# A nanobody against an aldehyde-activating protein, change by change

The target is an aldehyde-activating protein from Gammaproteobacteria, possibly one domain of it. The binder is a 120-residue nanobody. All structures and binding outcomes here are computed from models; none is a measurement.

Target sequence: MNYSSTCSCGKVAIKISLPKNIEEYEPRACDCDFCMARSLSYLSDSNGQLKVYHSSELEPFKQGSEQASFWQCSSCHDLVVVTCEIDNHTKGAINARMFEKQYNLKPAVSVSPKTLAPEEKLNRWNTVWLKVEFCD

Starting binder sequence: EVQLVESGGGLVQAGGSLRLSCAASGFTYRVIAMTWYRQAPGKEREWVAAILGGGRTNYADSVKGRFTISRDNSKNTVYLQMNSLKPEDTAVYYCNVLEFSDSGTFLEYWGQGTQVTVSS

Here is the predicted structure of the unmutated complex.
């Protein structure tokens, strides 16, 4: 199933391929201070794919353990995607807010990845995150 | 080539209203967004509001609830209704259009701007 969206100002577009209906997913809300302060939750599926268009308009930054990169629009500052590099592949999770105005998403469920060792986090992300391609 | 002409700026008292217009012409490709930005003296240009190709509207937090973006599809004109204006809304307001070309690239166009001055 294929879905598309943009950031609030339209400069960054995404296309996501998911094996299930997007409304069947429970967004995952990290309970770290950064994610809670911004009310962030994420969607992913290891059998899914994400293409991020006009990605040159994204600004990367790091938080917490700095294992993942957070990508925000340089104009409207919407957080679009969080990524990490695993075995020369980009894996990531999309900000659920990209779809909340278009679909009736399930309520987010709280998760605590901060309790995992760094290598355990990477293994978890590899098993649950999307394959990501940045396109210009 | 896309051309953008803004109008409707001026001097207004705090608490007042203005309606900006942006007449757009020369579209060749699919319009992704029509957007208002503003730039106050000595500050960086900031995003204000957008209307996306499907009609969905989005606003910066500083203007949400006070400004309304809309579009007349028959005239390719976008409007910004600005209510409850504050001195901090004083800026040059710019219309912006984003197209997606047949070659798979984004094309961005800017108007010349219209001055809005809100006096206390």
């Amino acid at each position: 199933m294929n879905y598309s969206s943009t950031c609030s100002c339209g400069k960054v577009a995404i296309k996501i391929s998911l094996p299930k209906n997007i409304e069947e997913y429970e967004p995952r809300a990290c309970d770290c201070d950064f994610c809670m302060a911004r009310s962030l939750s994420y969607l992913s599926d290891s059998n899914g794919q994400l293409k991020v268009y006009h990605s040159s308009e994204l600004e990367p930054f790091k938080q917490g353990s700095e294992q993942a990169s957070f990508w925000q629009c340089s104009s409207c500052h919407d957080l679009v995607v969080v990524t990490c590099e695993i075995d020369n592949h980009t894996k990531g999770a999309i900000n659920a807010r990209m779809f909340e105005k278009q679909y009736n998403l399930k309520p987010a469920v709280s998760v605590s990845p901060k309790t995992l060792a760094p290598e355990e986090k990477l293994n978890r992300w590899n098993t649950v995150w999307l394959k990501v391609e940045f396109c210009d | 080539e896309v051309q953008l002409v803004e109008s409707g700026g001026g001097l207004v008292q705090a608490g007042g209203s203005l309606r900006l217009s942006c007449a757009a012409s020369g579209f060749t490709y699919r319009v992704i967004a029509m957007t208002w930005y503003r730039q106050a003296p000595g500050k960086e240009r900031e995003w204000v509001a957008a209307i996306l190709g499907g009609g969905r509207t989005n606003y910066a937090d500083s203007v949400k609830g006070r400004f309304t973006i809309s579009r007349d599809n028959s005239k390719n004109t976008v409007y910004l209704q600005m209510n409850s204006l504050k001195p901090e809304d004083t800026a040059v307001y710019y219309c912006n259009v984003l197209e997606f070309s047949d070659s798979g690239t984004f094309l961005e166009y800017w108007g010349q701007g219209t001055q809005v001055t809100v006096s206390s």

Residues are numbered sequentially along each chain, not by an antibody scheme. The starting design sits on the target's Cys7 to Lys11 loop and nearby residues. Binder Trp47 (framework) packs against target Ser8, Cys9 and Cys76, and Ala50 (CDR2) against Cys9. Asn58 (CDR2) hydrogen-bonds to Ser8's backbone and to Lys101. In CDR3, Leu98 lies on target Lys11, Phe106 covers Tyr53 and His54, and Glu108 forms a salt bridge with Lys11.

## 1. Arg56 to Gln, with Phe106 to Tyr

Computed for Arg56 to Gln (CDR2) plus Phe106 to Tyr (CDR3): tighter binding to the target, by a plain margin. Arg56 only grazes target Lys101 and Gln102, whereas Gln56 rests on Lys101. Tyr106 keeps His54, gives up Tyr53 and gains Lys11. Removing a positive charge beside Lys101 probably helps, but the two changes aren't separated. This mutant becomes the current lead.

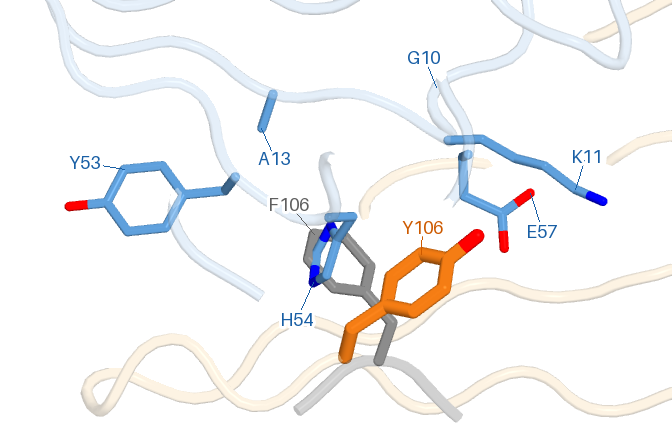
Phe106 to Tyr near target Lys11, Tyr53 and His54, with the old side chain gray, the new one orange and the target blue. Dashes in these pictures mark polar contacts in a single prediction; only those that persist from model to model count as bonds in the text.

## 2. Leu52 to Gly

I'd call Leu52 to Gly, in CDR2, a loser for binding the target, with a large predicted drop. Leu52 lightly touches target Thr6, Ser8 and Gly10. Glycine has no side chain to fill that space, which may be why the model can't place this mutant reliably. The current lead stays.

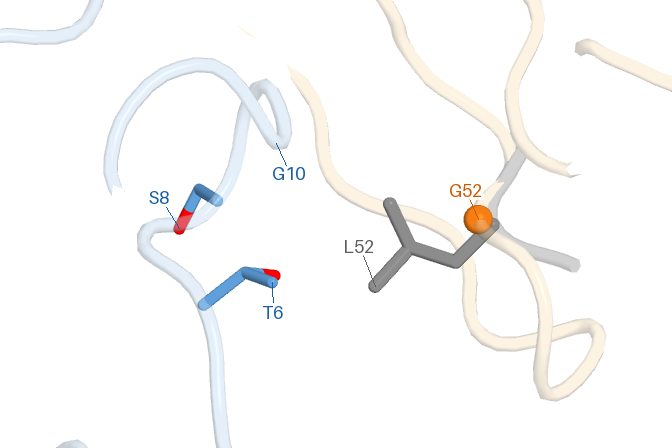
Leu52 to Gly, laid onto the earlier design's pose, near target Thr6, Ser8 and Gly10.

## 3. Ile32 to Thr, with Tyr106 to Phe

For the binder carrying Ile32 to Thr (CDR1) and Tyr106 to Phe (CDR3), the predicted association with the target is on par with the current lead. Thr32 loses Ile32's faint touch on target Gly10. Phe106 stays on His54 and trades Lys11 for Ala13. Neither shift seems to matter much here, though opposing effects could cancel. The lead is unchanged.

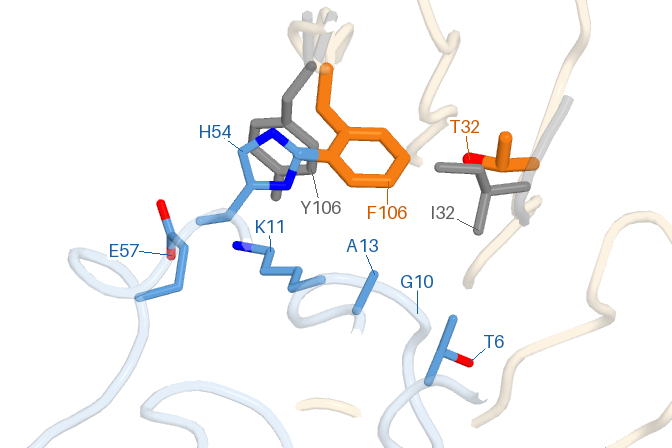
Ile32 to Thr and Tyr106 to Phe near target Gly10, Lys11, Ala13 and His54.

## 4. Ile32 to Leu, with Thr35 to Ile

Where Ile32 to Leu and Thr35 to Ile are made, both in CDR1, this binder's predicted affinity slips a long way. In the lead, Ile32 brushes target Gly10 and Thr35 brushes Cys9; the mutant has no dependable modelled placement for either replacement. Swapping threonine's hydroxyl for a purely greasy side chain may hurt, but the pair leaves the blame open. The lead stands.

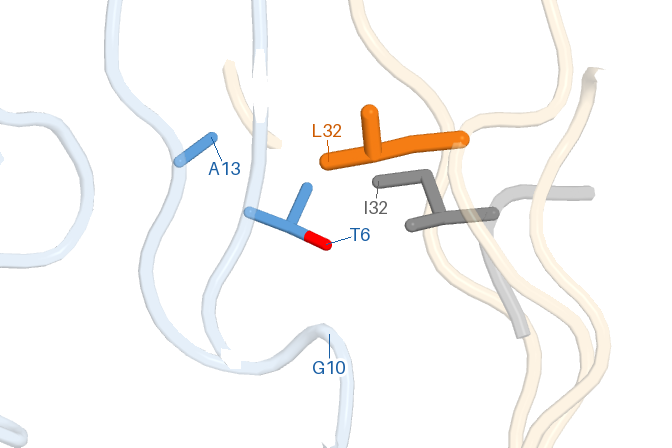
Ile32 to Leu near target Thr6, Gly10 and Ala13.

## 5. Thr35 to Tyr, with Ala50 to Tyr

Checked Thr35 to Tyr (CDR1) and Ala50 to Tyr (CDR2) in silico; the pair looks like a binder downgrade, and a large one. Thr35 and Ala50 are small residues, both next to target Cys9. Two bulky aromatic rings probably crowd that spot, and the modelled pose can't be trusted. The lead is kept.

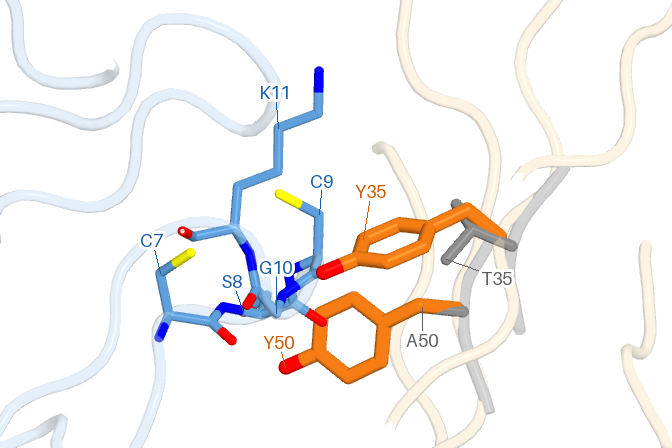
Thr35 to Tyr and Ala50 to Tyr, laid onto the earlier design's pose, near target Ser8, Cys9 and Gly10.

## 6. Leu98 to Met, with Thr105 to Asn

Once Leu98 to Met and Thr105 to Asn are introduced, both in CDR3, the binder becomes a much weaker binder by prediction. Leu98 packs against target Gly10 and Lys11, while Thr105 just reaches His54. Neither new side chain is placed with confidence, so the contacts don't explain the loss or divide it between the two. The lead holds.

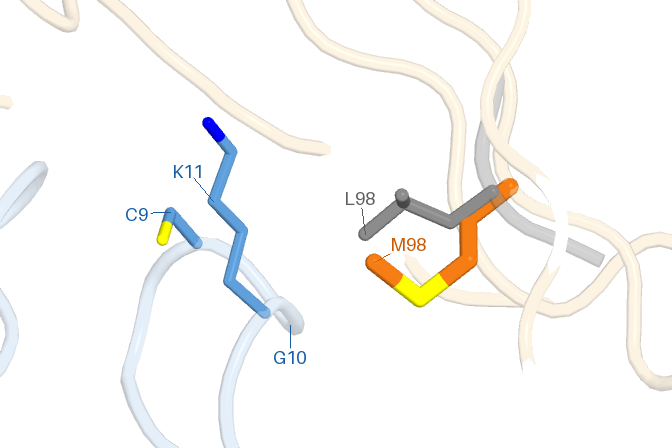
Leu98 to Met, laid onto the earlier design's pose, near target Cys9, Gly10 and Lys11.

## 7. Ile32 to Leu

Computed for Ile32 to Leu alone, in CDR1: weaker binding to the target, a plain loss. Leu32 drops the slight touch on target Gly10. Leucine is as greasy as isoleucine but branches farther out, so side-chain shape may be the issue. This loss is smaller than the one with Thr35 to Ile added, so that pair's drop probably isn't all due to residue 32. The lead remains.

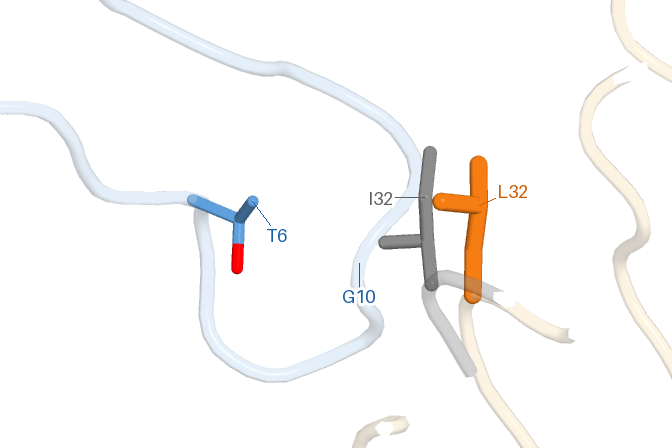
Ile32 to Leu near target Thr6 and Gly10.

## 8. Leu98 to Asn, with Leu107 to Gln

I'd call Leu98 to Asn plus Leu107 to Gln, both in CDR3, a winner for binding the target, with a large predicted gain. Asn98 touches target Gly10, Lys11 and His54 only lightly, and Gln107 newly grazes His54. The clearer gains lie elsewhere: Thr35 hydrogen-bonds to Cys9's backbone, Tyr37 packs on Lys11 and Phe100 on Ala13. Asn58 loses its hydrogen bond to Lys101. Polar side chains may suit this area better than leucines, but neither change can be credited alone. This mutant is the new current lead.

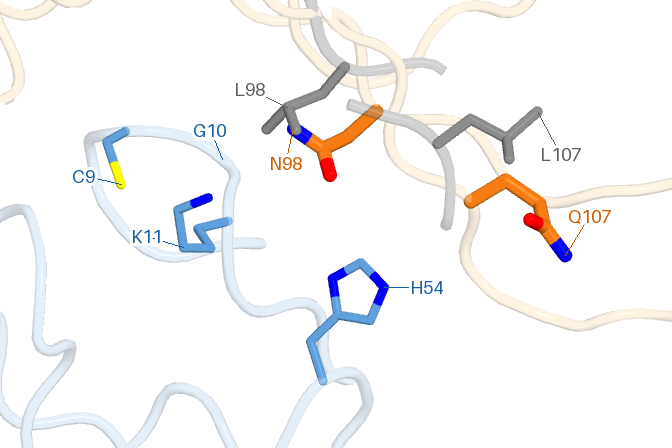
Leu98 to Asn and Leu107 to Gln near target Gly10, Lys11 and His54.

## 9. Phe100 to Val

For the binder carrying Phe100 to Val, in CDR3, the association with the target is predicted to be strongly disfavored relative to the current lead. Phe100 packs on target Ala13, Lys15 and Tyr53; Val100 holds none of them steadily. Tyr106 also loses its hydrogen bonds with Gly10 and His54. Valine is probably too small to replace the ring. The lead is retained.

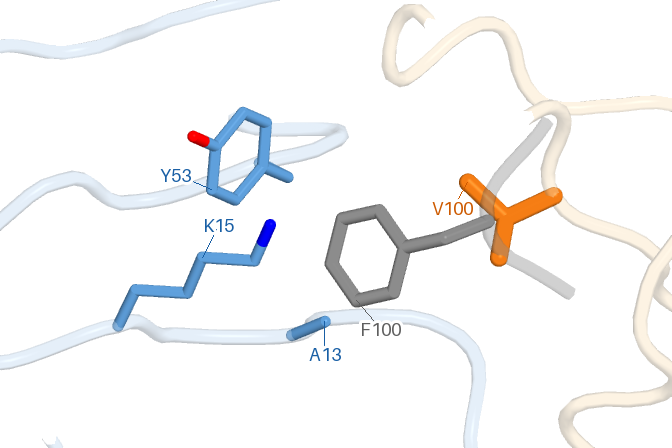
Phe100 to Val near target Ala13, Lys15 and Tyr53.

## 10. Tyr106 to Val, with Glu108 to Leu

Where Tyr106 to Val and Glu108 to Leu are made, both in CDR3, this binder's predicted affinity slips sharply. Val106 still packs on target Tyr53 and His54 but loses Ala13 and both hydrogen bonds, to Gly10 and His54. Leu108 packs on His54, yet the salt bridge with Lys11 is gone. A new hydrogen bond from Asn98 to Gly10's backbone doesn't make up for it. Losing a negative charge opposite a lysine is a likely part of the cost. The lead stays put.

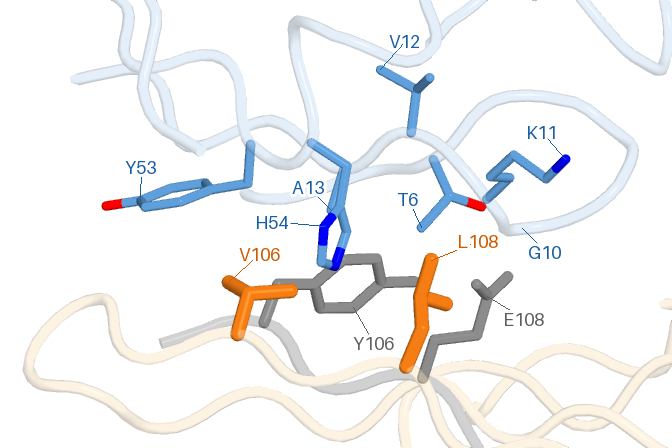
Tyr106 to Val and Glu108 to Leu near target Gly10, Lys11, Tyr53 and His54.

## 11. Phe100 to Met, with Gly104 to Arg

Checked Phe100 to Met and Gly104 to Arg in silico, both in CDR3; the mutant looks like a binder downgrade, again a large one. Met100 has no steady hold on the target, whereas Arg104 packs on Tyr53. Tyr106 loses its packing on Ala13 and Tyr53. Methionine is sizeable but not aromatic, so a flat ring may be what this spot needs; Arg104 could also contribute to the loss. The lead is unmoved.

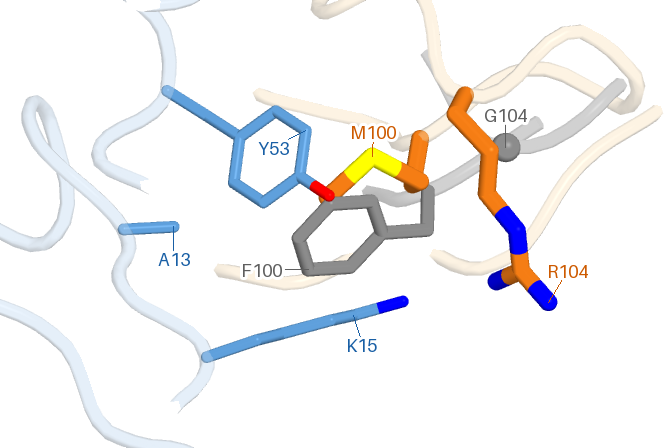
Phe100 to Met and Gly104 to Arg near target Ala13, Lys15 and Tyr53.

## 12. Ala33 to Gly

Once Ala33 to Gly is introduced, in CDR1, the binder becomes a far weaker binder by prediction. Ala33 packs on target Gly10, and glycine lacks the methyl group to do so. Asn58 regains its hydrogen bond to Lys101, but Tyr106 loses its packing on Ala13 and Tyr53. The missing methyl is the simplest explanation. The lead continues.

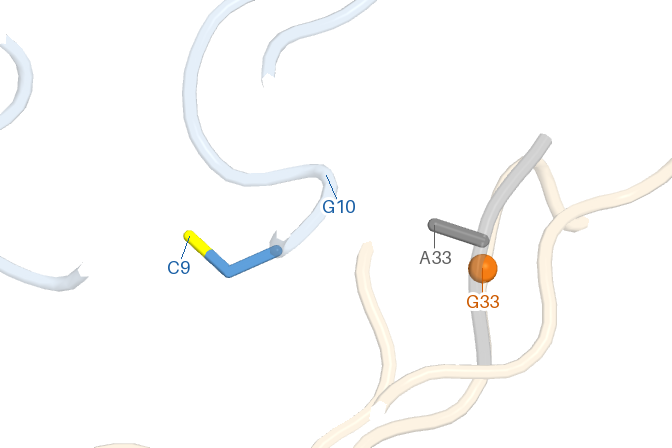
Ala33 to Gly near target Cys9 and Gly10.

## 13. Ala33 to Arg, with Gln56 to Asn

Computed for Ala33 to Arg (CDR1) and Gln56 to Asn (CDR2): much weaker binding to the target. Ala33 sits on target Gly10, and Gln56 on Lys101. Arginine is probably too large for alanine's place, while asparagine is a shorter version of glutamine. The model is unsure of both placements, so Gln56 to Asn can't be judged by itself. The lead survives.

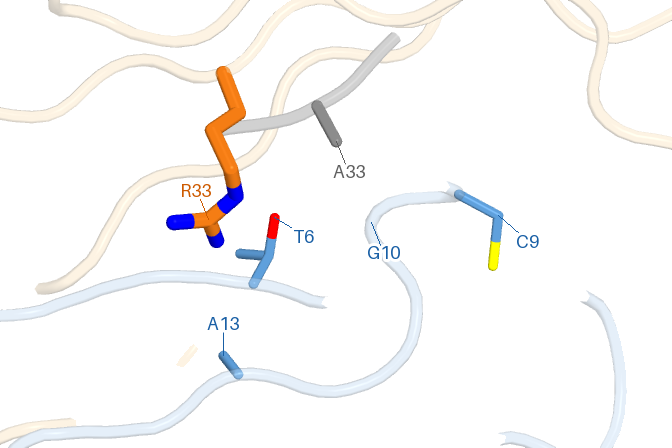
Ala33 to Arg near target Thr6, Cys9, Gly10 and Ala13.

## 14. Thr35 to Trp, with Phe100 to Ser

I'd call Thr35 to Trp (CDR1) plus Phe100 to Ser (CDR3) a loser for binding the target, by a large predicted margin. In the lead, Thr35 hydrogen-bonds to Cys9's backbone and Phe100 packs on Ala13, Lys15 and Tyr53. The mutant puts bulk where the residue was small and a small polar group where it was a ring, a likely mismatch at both places. No reliable pose emerges. The lead is untouched.

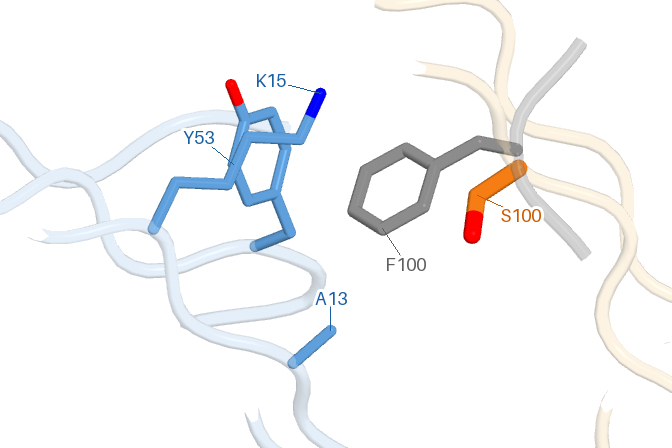
Phe100 to Ser, laid onto the earlier design's pose, near target Ala13, Lys15 and Tyr53.

## 15. Asn98 to Gly, with Tyr106 to Phe

For the binder carrying Asn98 to Gly and Tyr106 to Phe, both in CDR3, the association with the target is predicted to be far less favorable than for the current lead. Asn98 lightly touches target Gly10, Lys11 and His54. Tyr106 hydrogen-bonds to Gly10's backbone, which phenylalanine, having no hydroxyl, cannot do. That may cost something, but the placement is uncertain and the changes are paired. The lead carries on.

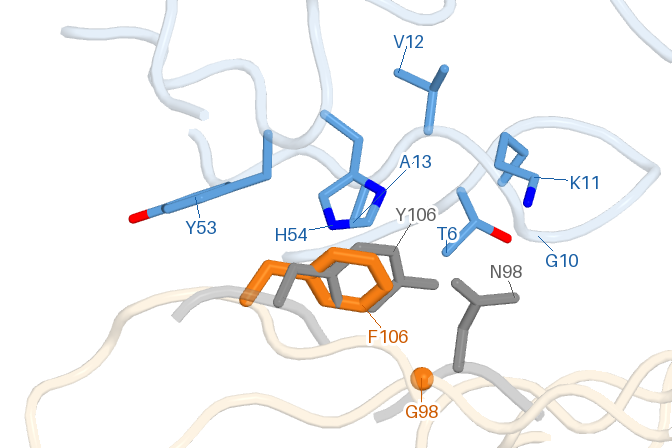
Asn98 to Gly and Tyr106 to Phe near target Gly10, Lys11, Tyr53 and His54.

## 16. Ile32 to Val

Where Ile32 to Val is made, in CDR1, this binder's predicted affinity climbs by a plain margin. Both side chains make only a light touch on target Thr6, so the contacts don't explain the gain. Valine does keep isoleucine's branching close to the backbone, in a smaller side chain. This mutant takes over as the current lead.

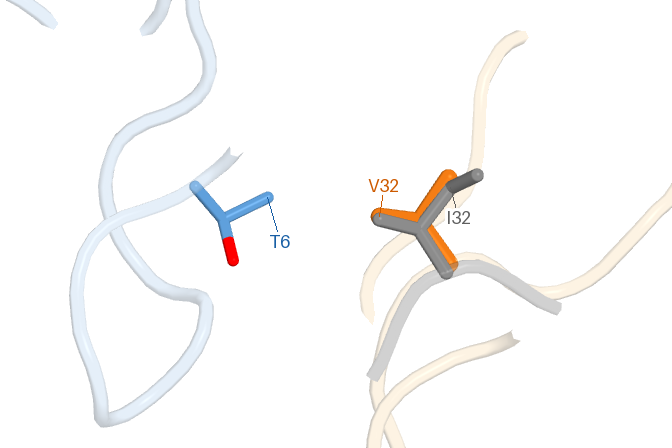
Ile32 to Val near target Thr6.

## 17. Arg30 to Tyr, with Leu52 to Val

Checked Arg30 to Tyr (CDR1) and Leu52 to Val (CDR2) in silico; the pair looks like a wash. Residue 30 has no steady contact with the target in either form. Val52 keeps leucine's light touches on Thr6, Cys7, Ser8 and Gly10 and adds Cys9. A smaller greasy side chain seems adequate here. The lead is not replaced.

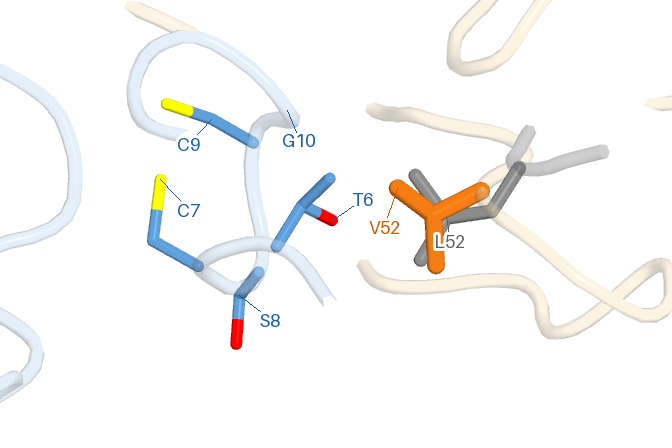
Leu52 to Val near target Thr6, Ser8, Cys9 and Gly10.

## The final design

The best design is the Ile32 to Val mutant, which also carries Arg56 to Gln, Phe106 to Tyr, Leu98 to Asn and Leu107 to Gln. It is predicted to bind far better than the start.

Final binder sequence: EVQLVESGGGLVQAGGSLRLSCAASGFTYRVVAMTWYRQAPGKEREWVAAILGGGQTNYADSVKGRFTISRDNSKNTVYLQMNSLKPEDTAVYYCNVNEFSDSGTYQEYWGQGTQVTVSS

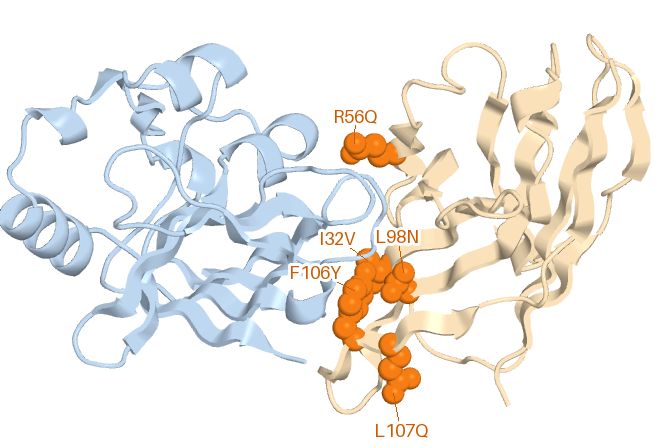
The whole final complex, with the target pale blue, the binder pale orange and the side chains that differ from the start shown as orange spheres.

## What this target wants from a binder

The predictions favor a snug fit over the Cys7 to Lys11 loop. Ala33 should stay: both glycine and arginine there go with large losses, though arginine came with another change. Small residues also look best at 35 and 50, beside Cys9; every larger replacement tried does badly, always in a pair. Position 52 seems to need a greasy side chain, with valine about as good as leucine and glycine poor. At 32, valine is favored and leucine is not.

In CDR3, keep the aromatic ring of Phe100 against Ala13, Lys15 and Tyr53; valine alone fails there, and methionine and serine fail in pairs. Tyr106 is a sound choice for packing and hydrogen bonding, though phenylalanine matched it in one earlier pair. Glu108 suits Lys11 by charge, and losing it is risky, though that was tested only alongside a change at 106. Asn98 and Gln107 are favored together, with their separate shares unknown. Near Lys101, uncharged Gln56 looks preferable to arginine, again from a paired change.